# Side-chain swaps in a nanobody against a Thermoactinomycetaceae oxidoreductase domain

The target is an oxidoreductase molybdopterin binding domain-containing protein from Thermoactinomycetaceae, or possibly one domain of it.

Target sequence: MGDDEMIIQIKGDTNFTINIDPGVWIFDERRFPIEPNSLGMALRPFLLNAEPKEDVHTALIHRRDGEKISLSYEEILDSYLCFAIDGKPLSEKQGGPALLYLRNQDHDQPIDSIQTIEMISS

Starting nanobody (VHH) sequence: EVQLVESGGGLVQPGRSLTLSCAASGFTVDDYIMGWYRQAPGKQRELVAAIGSSFSTAADSVKGRFTISRDNAKNSIYLQMNSLRPEDTALYYCARIVNPDYEDSNVWGQGTQVTVSS

Here is the predicted structure of the unmutated complex.
Amino acid sequence: MGDDEMIIQIKGDTNFTINIDPGVWIFDERRFPIEPNSLGMALRPFLLNAEPKEDVHTALIHRRDGEKISLSYEEILDSYLCFAIDGKPLSEKQGGPALLYLRNQDHDQPIDSIQTIEMISS
Amino acid sequence: EVQLVESGGGLVQPGRSLTLSCAASGFTVDDYIMGWYRQAPGKQRELVAAIGSSFSTAADSVKGRFTISRDNAKNSIYLQMNSLRPEDTALYYCARIVNPDYEDSNVWGQGTQVTVSS
């Protein structure tokens, strides 16, 4: 019996498409603790690895239910993903595989159920 | 009371296989990130494999040879170790993982010794 993989894809007006698998982040040394007893991962390295084109200004977050949420490029560059809470991984029903938190203080309602981060010019 | 009890360690020849078991009590293993660490003499304890609700993965050094699994009915996790090498010799620990880098936040078993020797 294999494990389910929940992948977040970064694509759009980028030179590369990057697949993010939060399931392997338990082994990634860049993970950091966040309150309370949770684990986070900054999105900047992954976004930059996709090599967004110079005129990208917007990130369109595609949630797994089909909803789309628009963020500025600056907002998502400084964001982080929570992938484990108090030793518990995020199931699909708990909004997995990761919760997106914006650095600019809207921590009450993270963006959950993320499928795709689409980088958009103009 | 939260407890983790490892078993299945022993002396094996190189190239052989061994299965480690970890029985948990006081909590449900399916609710948590669980893992196996190992510590060889004179070395730091290292995470070898981890399993969560939708993933399982192993360290690069053992990927392809070691597989972590879970049996929710027995509230247990396992480490299947194939193609064992002398460098796999270590004390193996079961853990409930909160932070891999801050091990005081984890729950630990007492460990089971695996020795790979000709």

Residues are numbered sequentially along each chain, without an antibody numbering scheme. Every structure and binding outcome here comes from prediction, not measurement.

## The site

The target presents a largely nonpolar helical patch bearing G23, I26 and F27, and a loop running through G87, K88 and P89. In the starting nanobody, framework L47 and CDR2 residues F55, T57 and A59 cover the helical patch. In CDR1, Y32 lies along the loop, while I33 reaches both features and forms a backbone-to-backbone hydrogen bond with target G87. CDR3 extends to target R31, N37 and L39, with its D101 forming a salt bridge to the arginine.

Each design is built from, and compared with, the best one so far, called the working design.

## D30S and T57N

With D30S in CDR1 and T57N in CDR2, the design scores below the start. D30 has no persistent target contact, whereas T57 rests against target F27. The variant cannot be placed reliably on the target. A more polar group beside the aromatic ring may be responsible, but the swaps are not separated.

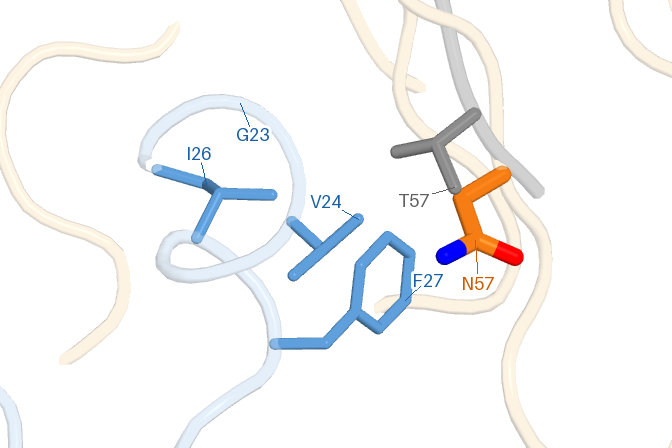
T57N beside target G23, V24, I26 and F27, with the old side chain gray, the new one orange and target residues blue. These views use one predicted model apiece and draw its polar contacts as dashes; the discussion ignores those that don't recur across predictions.

## T57G and N99D

Predicted affinity increases when T57G is combined with N99D in CDR3, and this becomes the working design. Glycine only grazes target F27, while D99 keeps the asparagine's contact with target L39. Nearby packing shifts: binder A50 takes over from A59 against F27, and binder F55 gains target I26. Removing the threonine side chain may let CDR2 settle against the helix, although the new charge could also contribute.

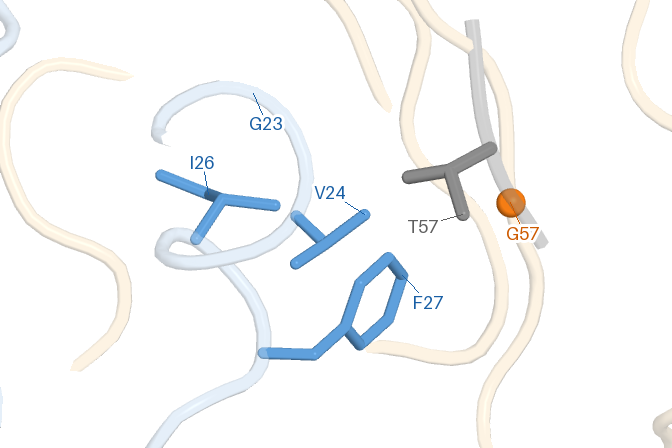
T57G with target G23, V24, I26 and F27.

## I33M and G57M

The design carrying I33M and G57M ranks far lower than the working design. I33 normally sits against target I26 and P89, and G57 lies at the edge of target F27. With no dependable model of the new complex, crowding by either long, flexible methionine is only a possibility.

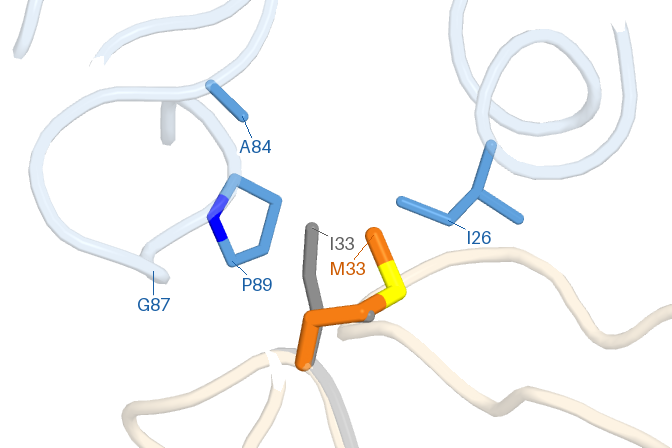
I33M laid onto the earlier design's pose, with target I26, A84, G87 and P89.

## I33L and D101T

Pairing I33L with D101T is computed to be strongly unfavorable. Leucine keeps the contacts with target I26 and P89 and the backbone bond to G87, and now packs against that glycine as binder Y32 loses it. Threonine reduces the salt bridge with target R31 to a hydrogen bond. The lost charge pairing is a plausible cause, though leucine's different branching may matter too.

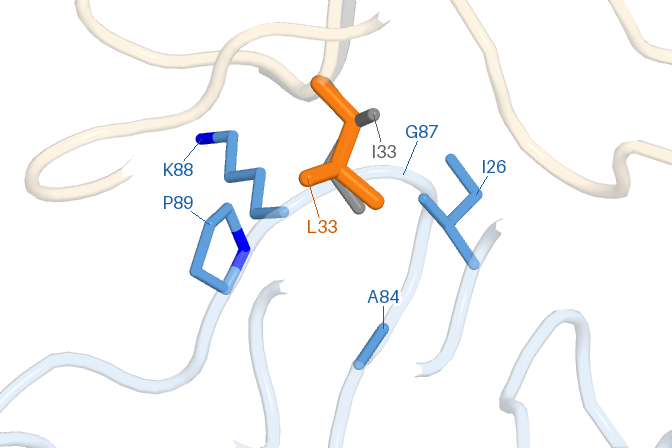
I33L among target I26, A84, G87, K88 and P89.

## F55Q

The single CDR2 swap F55Q gives a poorer predicted binder. Phenylalanine covers target G23 and I26. Glutamine retains G23 and adds a hydrogen bond to target D21, but gives up I26. The new bond, which must compete with water, apparently does not repay the loss of a ring against the helix.

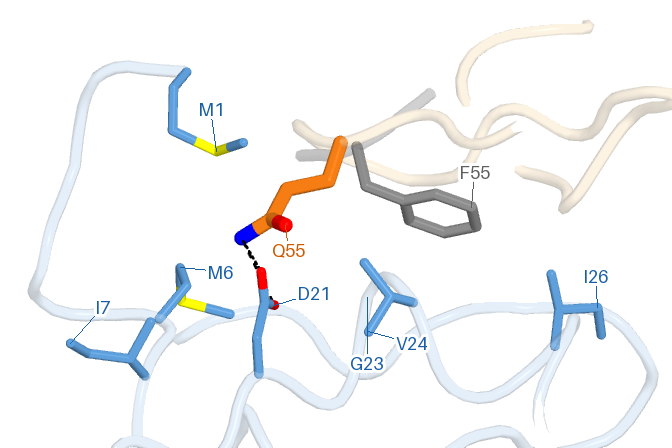
F55Q with nearby target residues, including D21, G23, V24 and I26.

## G57M and V98N

Predicted affinity decreases sharply with G57M and V98N. In the working design, G57 skirts target F27 and V98 leans on target N37, but the variant has no trustworthy placement. Either added bulk by the helix or a polar amide replacing valine could explain the result.

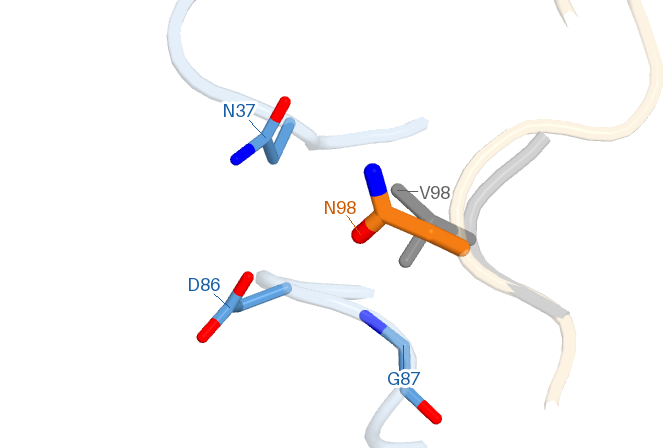
V98N superimposed on the earlier design's pose, near target N37, D86 and G87.

## Y32D and A50G

Y32D with A50G scores far below the working design. The swaps remove a ring lying along target G87 and K88 and a methyl group touching target F27, and the resulting complex is too uncertain to read. Aspartate might be expected to attract the lysine, but any such benefit appears too small to offset the lost packing.

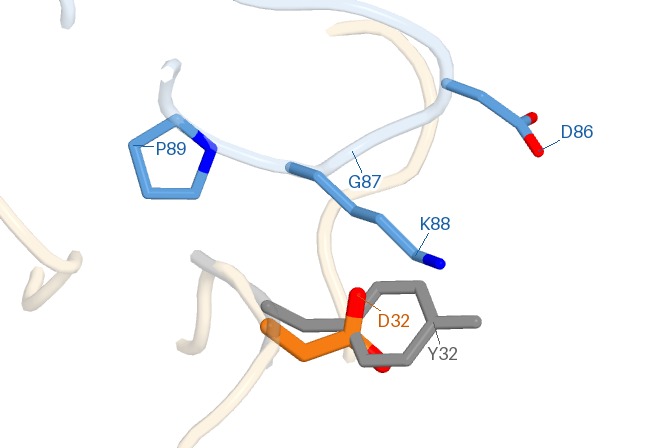
Y32D laid onto the earlier design's pose, beside target D86, G87, K88 and P89.

## F55Y

F55Y leaves predicted affinity essentially unchanged, so the working design keeps phenylalanine. Tyrosine stays against target G23 but loses I26. Since glutamine also loses I26 and fares worse, an aromatic ring here seems to matter more than that particular contact.

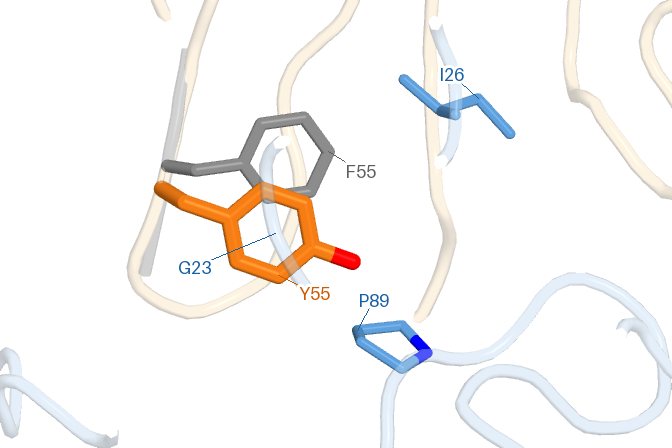
F55Y with target G23, I26 and P89.

## Y32R and I97L

Together, Y32R and the CDR3 swap I97L make a much poorer predicted binder. Arginine replaces the ring beside target G87 and K88, while leucine replaces a residue that only brushes target I26 and G87. No reliable arrangement emerges. Losing the ring and putting a positive charge near the lysine could both hurt, but I97L cannot be cleared.

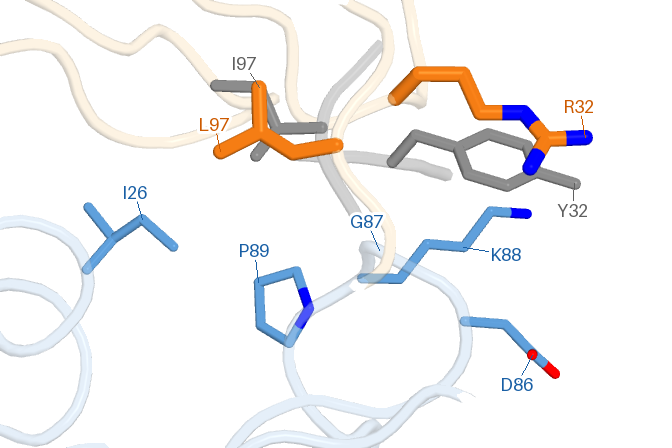
Y32R and I97L with target I26 and the segment from D86 to P89.

## A50P and S54T

The CDR2 pair A50P and S54T ranks far lower. Beforehand, A50 touches target F27 and S54 makes glancing contact with target E5; afterward, the binding geometry is unresolved. Proline restricts the backbone and removes an amide hydrogen, so distortion at the base of CDR2 is a reasonable but untested explanation.

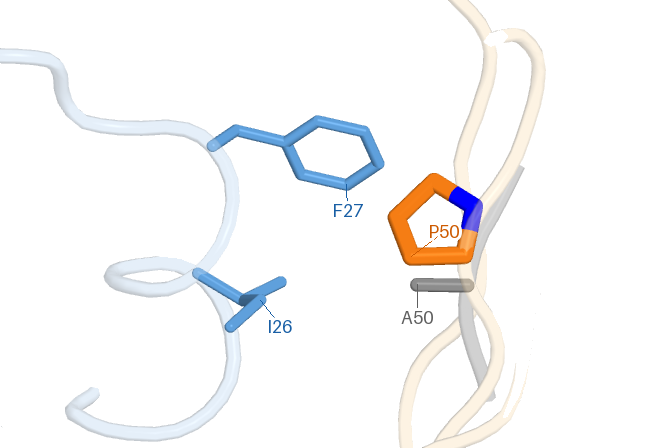
A50P next to target I26 and F27.

## D31Y and Y32N

The adjacent swaps D31Y and Y32N are computed to be highly unfavorable. D31 only skims the target loop from G87 to P89, whereas Y32 lies firmly against it. The variant's contacts cannot be assigned, but the outcome suggests that a tyrosine one position earlier does not stand in for Y32.

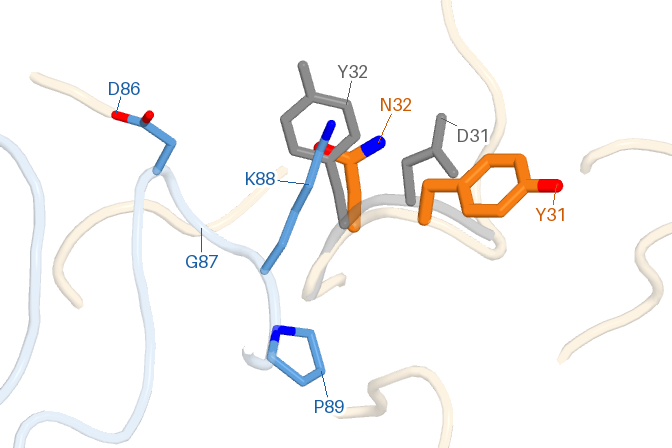
D31Y and Y32N alongside target D86, G87, K88 and P89.

## I33G

I33G alone causes a large decrease in predicted affinity. It deletes the side chain spanning target I26 and P89, and the nanobody no longer has a well-defined position in the model. Glycine could still form the backbone bond to target G87, so the loss probably reflects missing nonpolar bulk, perhaps with added loop flexibility.

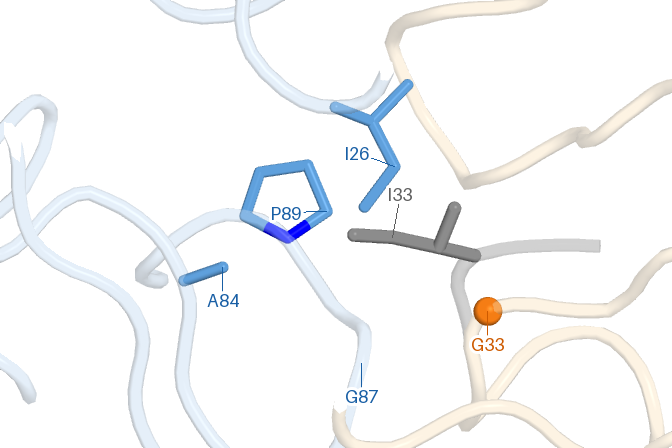
I33G with target I26, A84, G87 and P89.

## G57M

On its own, G57M scores far below the working design. Glycine sits just within reach of target F27, and methionine yields no credible complex, suggesting too little room for a long side chain. This swap could account for both earlier losses that include it, so those designs say little about I33M or V98N.

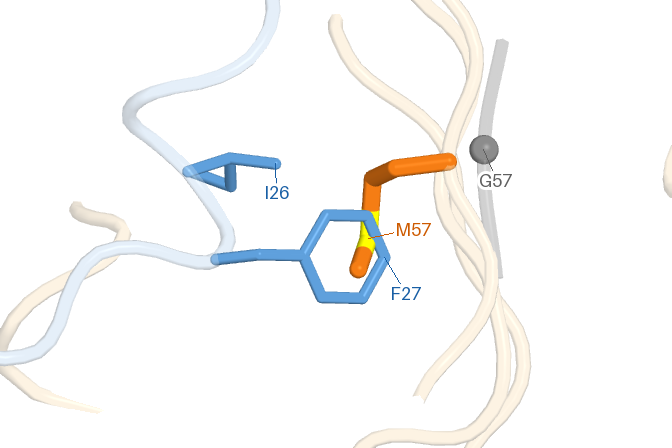
G57M overlaid on the earlier design's pose, with target I26 and F27.

## I33H and A59M

The design with I33H and A59M ranks about level with the working design and is not carried forward. Histidine preserves the contacts with target I26 and P89 and the backbone bond to G87. Methionine engages target F27, which alanine hardly reaches, and binder F55 shifts from target G23 and I26 to V24 and F27. Position 33 thus appears to accept a ring, at least in this combination.

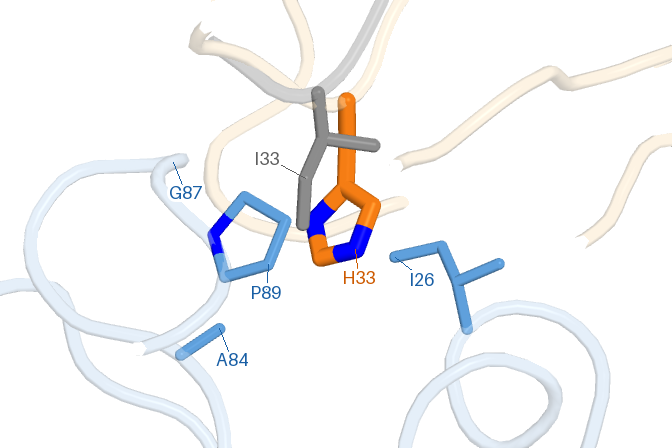
I33H among target I26, A84, G87 and P89.

## D99Y and P100L

Predicted affinity falls steeply with D99Y and P100L in CDR3. D99 ordinarily meets target L39, and P100 fits against target I26 and R31. The new interface is too uncertain to interpret. Both replacements are larger, and losing proline may also loosen the turn that presents binder D101 to the arginine.

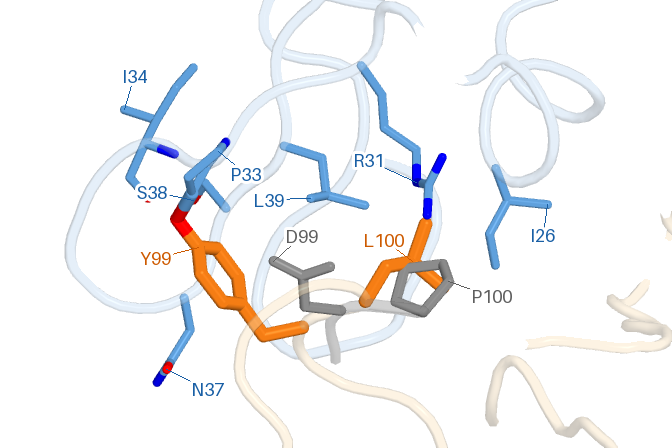
D99Y and P100L with target residues including I26, R31, N37 and L39.

## Y32L and P100D

Combining Y32L with P100D produces a far poorer predicted binder. Leucine lacks the flat face that tyrosine offers target G87 and K88, and aspartate brings charge to a position beside nonpolar target I26. The model gives no firm placement, and the nearness of target R31 evidently does not rescue the pair.

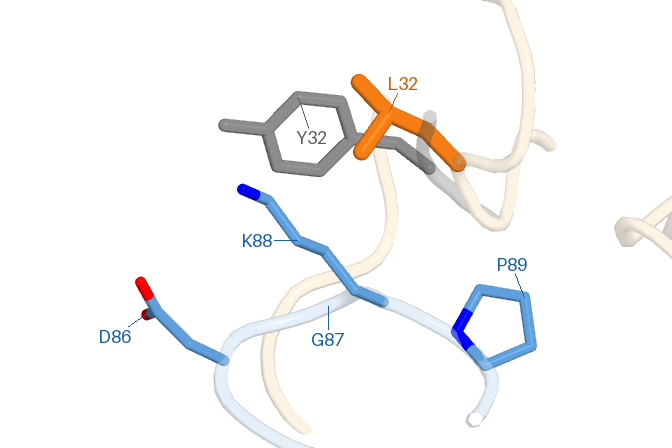
Y32L laid onto the earlier design's pose, with target D86, G87, K88 and P89.

## S53G

The CDR2 swap S53G ranks far higher and joins the working design. Serine and glycine both merely graze target P89, so the direct contact does not explain the gain. Elsewhere, binder I33 adds packing against target G87, and binder F55 exchanges target I26 for V24 and F27. Glycine may permit a backbone shape that seats these neighbors better.

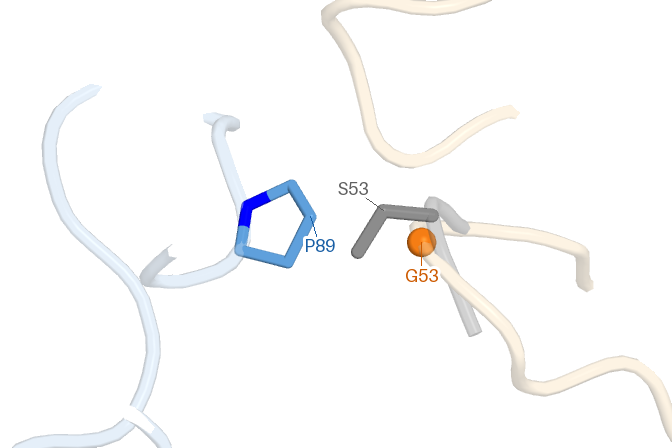
S53G beside target P89.

## I33Y and Y102D

With I33Y and the CDR3 swap Y102D, predicted affinity increases, and both are kept. Y33 retains the contacts with target I26 and P89 and the backbone bond to G87. It no longer packs against G87, but reaches target G23, A84 and K88 and hydrogen-bonds to the backbone of F83. Binder position 102 has no lasting contact before or after. The contacts point to Y33, although no design isolates its effect.

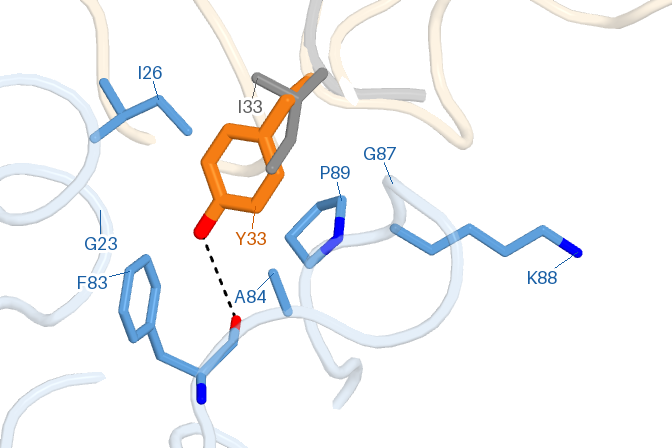
I33Y with target G23, I26, F83, A84, G87, K88 and P89.

## The final design

The best design overall carries I33Y, S53G, T57G, N99D and Y102D. It scores far above the start, and its interface is predicted with confidence.

Final sequence: EVQLVESGGGLVQPGRSLTLSCAASGFTVDDYYMGWYRQAPGKQRELVAAIGGSFSGAADSVKGRFTISRDNAKNSIYLQMNSLRPEDTALYYCARIVDPDDEDSNVWGQGTQVTVSS

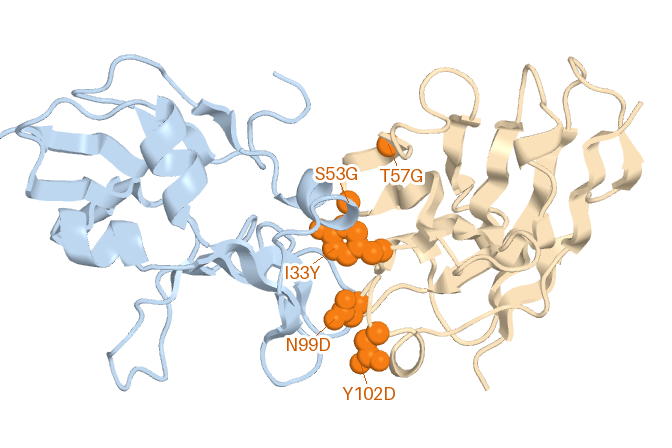
The whole final complex, with the target pale blue, the binder pale orange and side chains that differ from the start as orange spheres.

## What this target wants from a binder

The predictions favor a binder that spans the target's helical patch and its G87 to P89 loop. Binder position 33 makes this link and needs a substantial side chain, with tyrosine offering both broad packing and a hydrogen bond. Y32 covers the loop, and every design replacing it ranks far lower, though each carries a second swap.

Against the helix, the models prefer an aromatic residue at binder position 55, supported by L47, A50 and A59 around target F27. Glycine is favored at binder position 53 and, with less direct evidence, at 57, probably because it helps neighboring residues fit. In CDR3, the best design has V98 against target N37, D99 against target L39, P100 against target I26 and R31, and an acidic D101 paired with that arginine.

The clearest swaps to avoid, each computed to be unfavorable alone, are glycine at 33, methionine at 57 and, less severely, glutamine at 55. Paired swaps also argue for caution in replacing A50, P100 or D101.